The target is an NlpC/P60 family protein from Oceanithermus sp., possibly a single domain of it.

Target sequence: LTPEAFFARALAPLGRPYGWGGLTPEGPGLDCSRFVQDVFKVFGYRLPRDASAQCAATRAAIAFDAGEPHEARARKLAELDAGPALLCMPGHVMLYLGSVDGDHHAVHAFWAYKRQENGGEVTVPVRRVVVTSLDLGRGTDAGSLLERLTSVNLL

Starting nanobody, numbered sequentially along the chain: QVQLQESGGGLEQAGDSLRLSCAASGLTYSSGKMGWFRQAPGKEREFVAYILSGFGITYYTNSVKGRFTISRDNAKNTVYLQMNSLKPEDTAVYYCARAEVFIGSDEEEDFDYWGQGTQVTVSS

The predicted pose of the binder on its target:
């Protein structure tokens, strides 16, 4: 498993519909943990079906305290060696793509996020496999994706 | 509140060059997909180019490939469109756009924020 092979497989389903339980009205789709499962299946890894089980079955290389601020989390993540990593949070799992110009990125089958708009928070649907910055959601009640992580796990 | 402001439009002759700028303000973070669209009189707005900040990935519509270059200065939160070898068919209002999530799409529905537009006119 090389970084190039991992990224090629992780980005291949970009734009595909999100489906709860792996289904959409049009047929098979991807939820967050099915997406992860499918990517690593190609490389011979047999990860569990559920996001929490995937994170329990892999090694936490970084664990975050609940109150750790965004900037401290970003510094910890910047020290991670290259390689396939899961980004773990309650109810969601993502694949880490690395840092570029100090911005951390992930690819994931993603339902929706919140952002500040015109003096309030709005929910923005995604419902597809996407690449996002981990800064997404910063300044909202829910916090950024990075602020919501519990751990970064290696296979 | 994210705001995008285009500048640099004007009147040029065919074969000339022009550089458009799009300054972004109100950003919580600098990363994101930035793009350019254009709308000629009587036509629907069409995709021109996008850049995925931080990855250096660019994508162009076929009619501008090799002539236009999109680039970004992250320190200034500014994206540029360098337009070389201009043709009369490049005449349009050019719009800057930003998307918070990246799906490799050139569809305008996938962009969240838009500028007011800047006119580019190319005479023969």
């Amino acid at each position: 498993l090389t970084p190039e092979a991992f990224f090629a497989r992780a980005l291949a389903p970009l734009g595909r519909p999100y489906g709860w339980g792996g289904l959409t009205p049009e047929g098979p789709g991807l939820d967050c943990s099915r997406f992860v499962q499918d990517v690593f299946k190609v490389f011979g890894y047999r990860l569990p079906r559920d996001a929490s089980a995937q994170c329990a079955a892999t090694r936490a290389a970084i664990a975050f305290d609940a109150g750790e601020p965004h900037e401290a989390r970003a510094r910890k993540l910047a020290e991670l060696d290259a390689g396939p990593a899961l980004l773990c949070m309650p109810g969601h799992v993502m694949l880490y793509l690395g840092s570029v110009d100090g911005d951390h990125h992930a690819v994931h089958a993603f339902w929706a996020y919140k952002r500040q708009e015109n003096g309030g928070e709005v929910t923005v649907p995604v419902r597809r496999v996407v690449v996002t910055s981990l800064d997404l959601g910063r300044g909202t009640d829910a916090g950024s994706l990075l602020e919501r992580l519990t751990s970064v796990n290696l296979l | 509140q994210v705001q995008l402001q285009e500048s640099g439009g004007g009147l040029e002759q065919a074969g000339d060059s022009l550089r458009l700028s799009c300054a972004a303000s109100g950003l919580t973070y600098s990363s994101g997909k930035m793009g350019w669209f254009r709308q000629a009189p009587g036509k629907e707005r069409e995709f021109v180019a996008y850049i995925l900040s931080g990855f250096g990935i660019t994508y162009y519509t076929n009619s501008v490939k090799g002539r236009f270059t999109i680039s970004r200065d992250n320190a200034k939160n500014t994206v540029y469109l360098q337009m070389n070898s201009l043709k009369p068919e490049d005449t349009a209002v050019y719009y800057c756009a930003r998307a918070e999530v990246f799906i490799g799409s050139d569809e305008e529905e996938d962009f969240d924020y838009w500028g007011q537009g800047t006119q580019v006119t190319v005479s023969s």

None of these binders was made or tested; all structures and effects on binding are predictions.

Binding was first evaluated for F55→Y in CDR2, which neither helped nor hurt in the prediction. The phenylalanine had rested against target V100 and H105, whereas the tyrosine lay against L97 and hydrogen-bonded to the backbone of G98. The new bond may simply have offset the contacts given up, and the starting design remained the template.

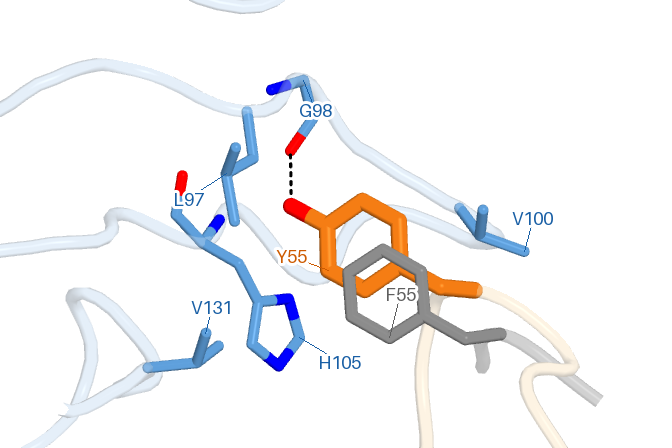
F55→Y near target L97, G98, V100 and H105, with the old side chain gray, the new one orange and target residues blue. The close-ups each come from a single predicted structure, whose polar contacts are dashed; the description keeps to bonds found in a majority of the models.

The G104→R variant, in CDR3, was predicted to be beneficial. Glycine had only grazed target L14. Arginine reached further, to helix residues L11 and A12, though still lightly, and the binder's neighboring I103 gained contact with target G15. The long side chain, or a less flexible loop, may have helped seat this part of CDR3. This variant became the template.

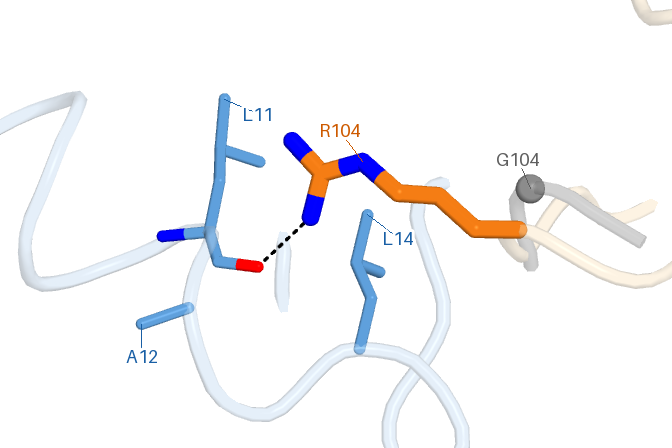
G104→R beside target L11, A12 and L14.

Predicted binding held with S30→Y in CDR1. In the template, the serine made only glancing contact with target D101 and D103. The tyrosine hydrogen-bonded to D103 through its backbone, so the added ring had no evident job, and the serine stayed.

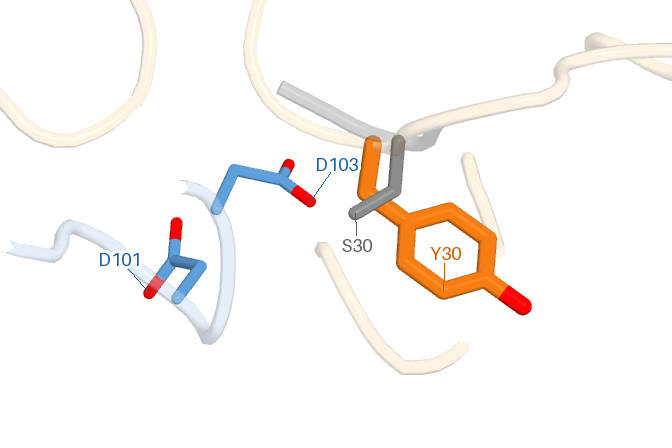
S30→Y with target D101 and D103.

The next step combined S53→K + R104→I, which hurt predicted binding. In CDR2, the lysine brushed target V100 and D101 just as the serine had, forming no salt bridge. The isoleucine settled against target L14 but no longer reached L11 and A12. Either replacement could have been responsible, and neither was kept.

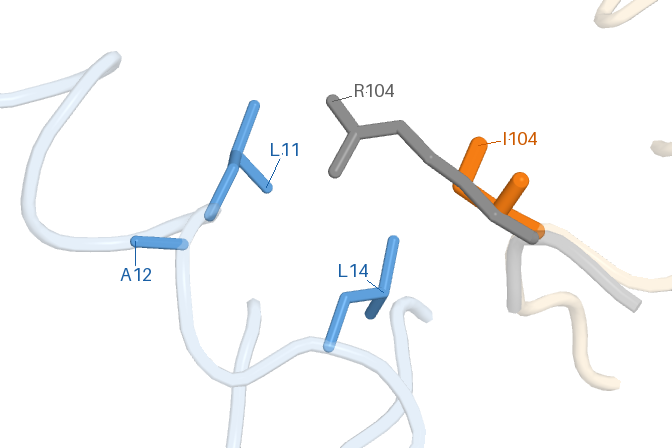
R104→I beside target L11, A12 and L14.

For S31→R in CDR1, the computed verdict was detrimental. The serine had hydrogen-bonded to target D103 through both backbone and side chain, and also to H105. Arginine lay along D101 and D103 and formed a salt bridge with D101, but lost those hydrogen bonds. An exposed ion pair was probably a poor trade for a small hydroxyl fitted closely to the strand, and S31 was retained.

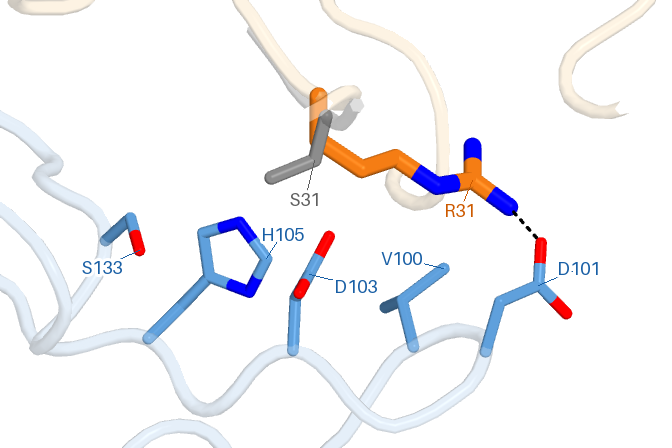
S31→R among target D101, D103 and H105.

With F102→M + R104→L, both in CDR3, modelled binding held. Methionine preserved the phenylalanine's contact with target V131 and the main-chain hydrogen bond to it. Leucine kept only a faint touch on L14, out of reach of the helix, while binder S30 picked up a hydrogen bond to target D103. The replacements could each have been neutral or could have cancelled out. The template did not change.

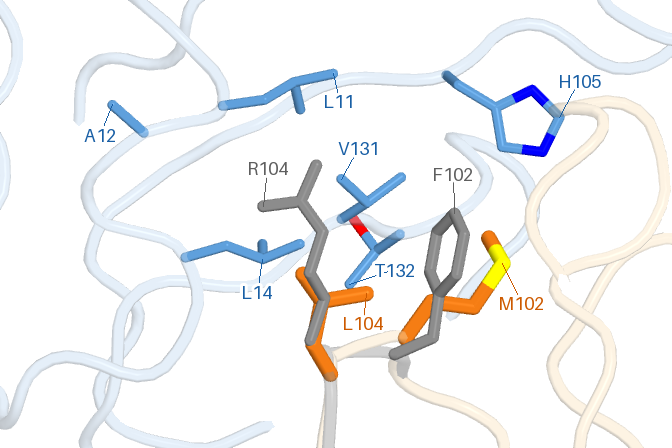
F102→M + R104→L, with target V131, L11, A12 and L14.

Pairing Y29→F in CDR1 with F55→Y made no real difference to predicted binding. F29 kept the tyrosine's contacts with target S133 and D135 and added L136. Y55 touched V100 and H105 but not L97 and V131, which F55 also reached in this template. Binder E100 gained a hydrogen bond to target Y113 and a salt bridge with R115. Since F55→Y had been neutral alone, the hydroxyl at position 29 looked dispensable, but the pair was not adopted.

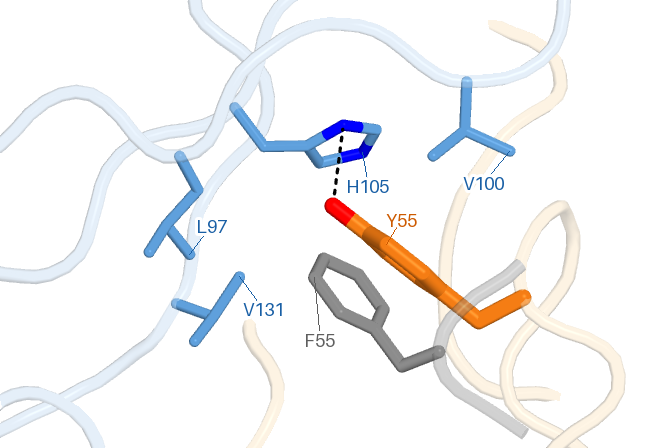
F55→Y against target L97, V100, H105 and V131.

The Y29→F + V101→L variant came out as strongly detrimental in the prediction. F29 and binder E100 made the same gains as before. In CDR3, however, the valine had nestled among target Y113, V126, V130 and T132, and leucine retained only Y113 and V126. Binder I103 also came away from target G15. Because Y29→F had just been tolerated, the leucine was the likelier cause, its longer shape perhaps lifting the loop off the strand. Both were discarded.

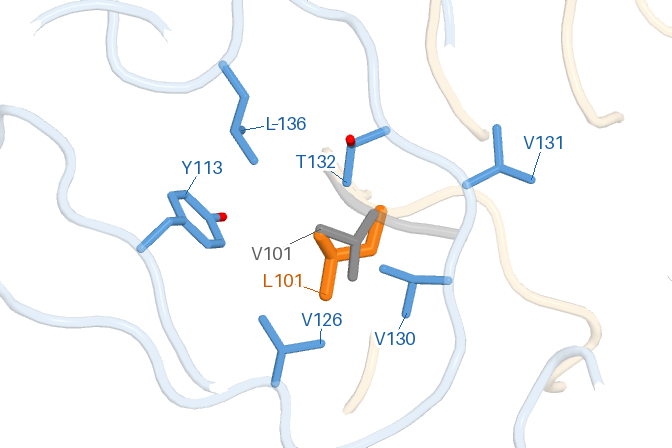
V101→L among target Y113, V126, V130 and T132.

Predicted binding worsened with Y29→N. The ring had covered target S133 and D135, whereas asparagine lay against D103. Binder S31 lost its backbone hydrogen bond to D103, although F102 gained contact with target H105. Together with the tolerance of phenylalanine, this suggested that the ring was what mattered here. Y29 stayed in the template.

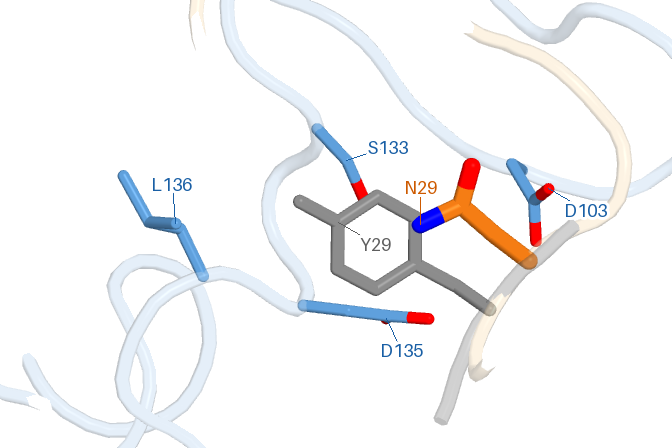
Y29→N with target D103, S133 and D135.

Binding was then computed for F55→P, and it suffered. The phenylalanine had spanned target L97, V100, H105 and V131, a largely nonpolar patch, while proline scarcely reached V100. CDR1 shifted too: Y29 traded target S133 for L136, and S31 exchanged its hydrogen bond to H105 for one to S133. Uncovering the patch probably explained the loss, with proline's rigid backbone a possible contributor. F55 was kept.

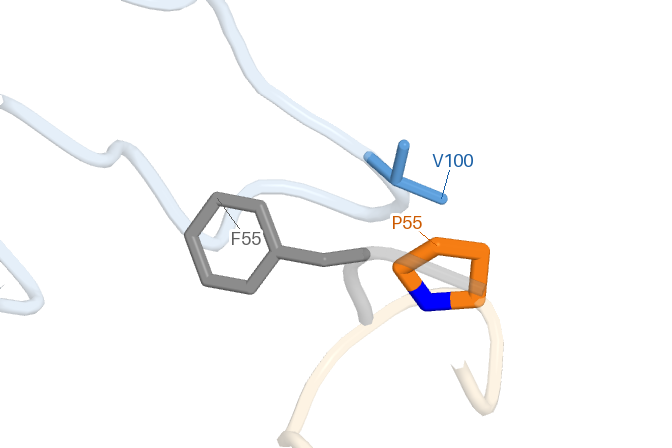
F55→P near target V100, with the old binder laid onto the new pose.

On its own, F102→M was predicted to be beneficial. Both residues leaned on target V131 and hydrogen-bonded to its main chain, and the only other change was that binder S31 sat less closely against target D103, so the contacts did not explain the gain. The result did imply that R104→L had cancelled this benefit in the earlier pair. The template now carried G104→R + F102→M.

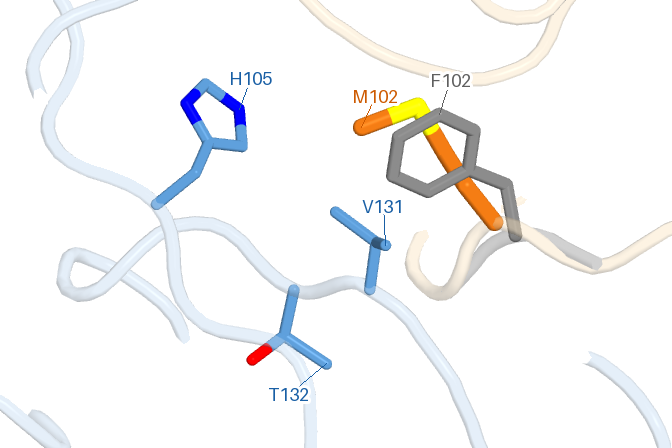
F102→M beside target H105, V131 and T132.

Modelled binding worsened with L52→Y in CDR2. Leucine had merely skimmed target L14, while tyrosine hydrogen-bonded to H105 and pressed against V131. Binder E100 and Y113 gained contacts as well, but F55 lost target V131, R104 lost L14, and S30 lost its backbone bond to D103. The bulky ring seemed to make its contacts at the expense of other residues, and it was not carried forward.

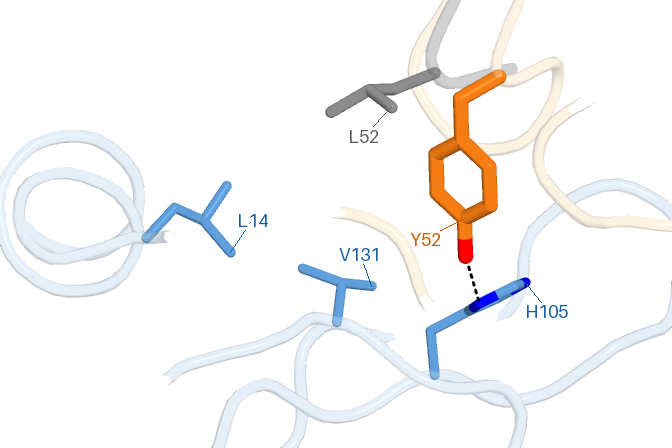
L52→Y with target L14, H105 and V131.

The following step, S53→T, neither helped nor hurt predicted binding. Serine had lightly touched target V100 and D101, and threonine just D101. An extra methyl group apparently counted for little at this marginal position, and the template kept its serine.

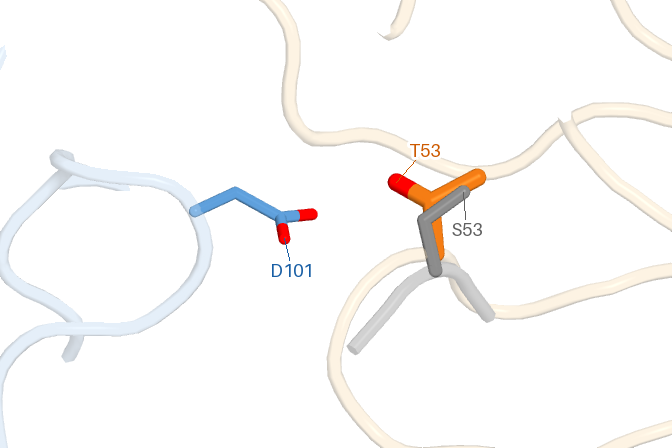
S53→T next to target D101.

For E100→K in CDR3, the predicted effect was severely detrimental. The glutamate had only weak contact with target Y113 and L136 in this template, and lysine actually sat more firmly against L136. Charge offered a better explanation than these contacts: glutamate had paired with target R115 in other variants, and a lysine would be repelled by that arginine. E100 remained.

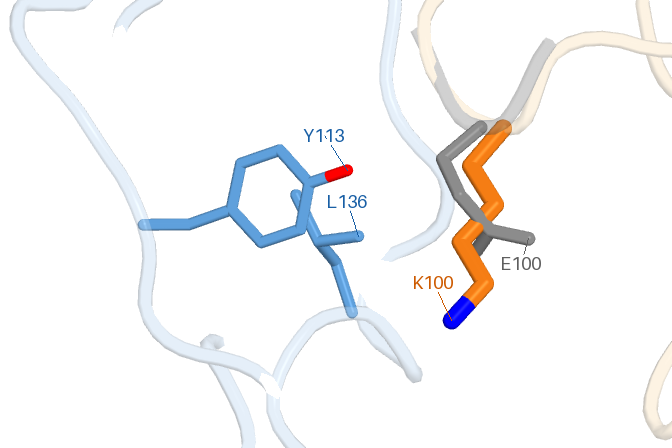
E100→K between target Y113 and L136.

With L52→K + V101→M, predicted binding worsened sharply, and the binder could not be placed reliably on the target. There were therefore no new contacts to set against L52's slight touch on target L14 or V101's fit against V130 and T132. A longer side chain at binder position 101 had accompanied a large loss before, but the added charge at 52 could also have been responsible. Neither replacement was kept.

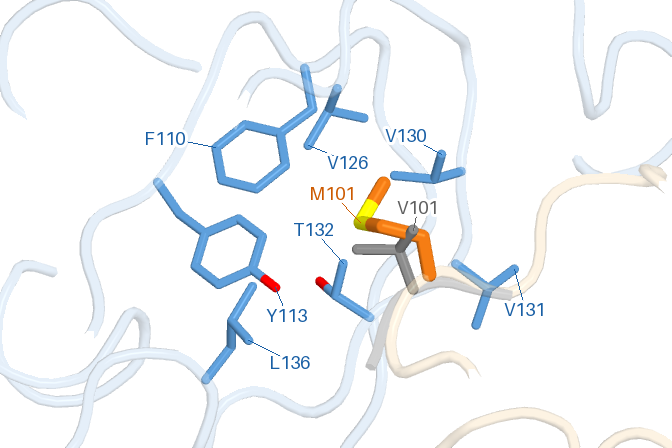
V101→M near target Y113, V126, V130 and T132, with the variant laid onto the earlier design's pose.

Binding was evaluated for Y29→F + I103→L, which helped in the prediction. F29 again added target L136 to S133 and D135, and in CDR3 the leucine met the same G15, R128 and V130 as the isoleucine. Binder E100 engaged target Y113 and R115, as in the other F29 variants. The backbone of binder G54 gained a hydrogen bond to target D101, while that of S30 lost its bond to D103. Neither replacement was tried alone, so the credit belonged to the pair, and both entered the template.

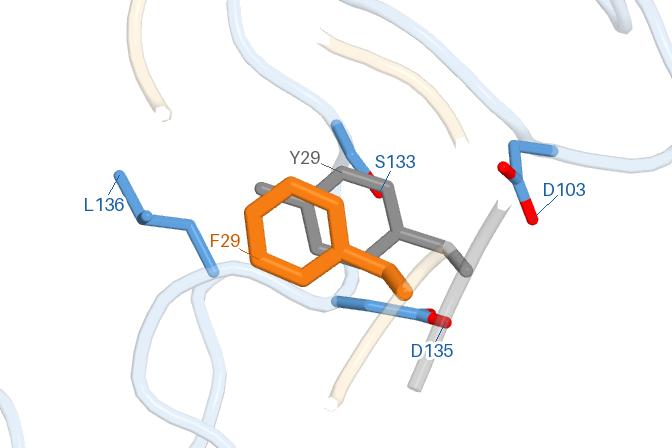
Y29→F against target S133, D135 and L136.

That template, carrying Y29→F + F102→M + I103→L + G104→R, was the best design of the run. It was predicted to bind far better than the starting nanobody, with a confidently modelled interface.

Final sequence: QVQLQESGGGLEQAGDSLRLSCAASGLTFSSGKMGWFRQAPGKEREFVAYILSGFGITYYTNSVKGRFTISRDNAKNTVYLQMNSLKPEDTAVYYCARAEVMLRSDEEEDFDYWGQGTQVTVSS

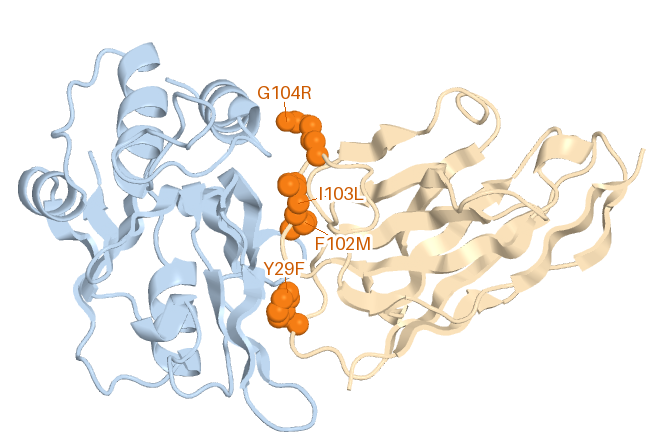
The final complex, with the target pale blue, the binder pale orange and the side chains that differ from the start as orange spheres.

Against this target, the predictions favored a CDR3 laid closely along the strand from R128 to T132. That meant a compact valine at binder position 101, methionine at 102 with its backbone bonded to target V131, and a branched aliphatic residue at 103 over target G15, R128 and V130. At 104, arginine was preferred to glycine and apparently to leucine, and in the final model it hydrogen-bonded to the backbone of target L11. Acidic residues matched the nearby arginines, with binder E100 and D112 pairing with target R115 and binder D110 with R128, although only E100 was varied.

Outside CDR3, the predictions favored an aromatic ring at binder position 29 over target S133, D135 and L136, and another at 55 over L97, V100, H105 and V131. The small S31 suited target D103 and H105, while positions 30 and 53 tolerated tyrosine and threonine without gain. The changes to avoid were a positive charge at binder position 100, loss of either ring, bulky residues at 31 or 52 and, probably, anything longer than valine at 101. A new hydrogen bond or salt bridge brought no predicted benefit when it displaced contacts that already fitted.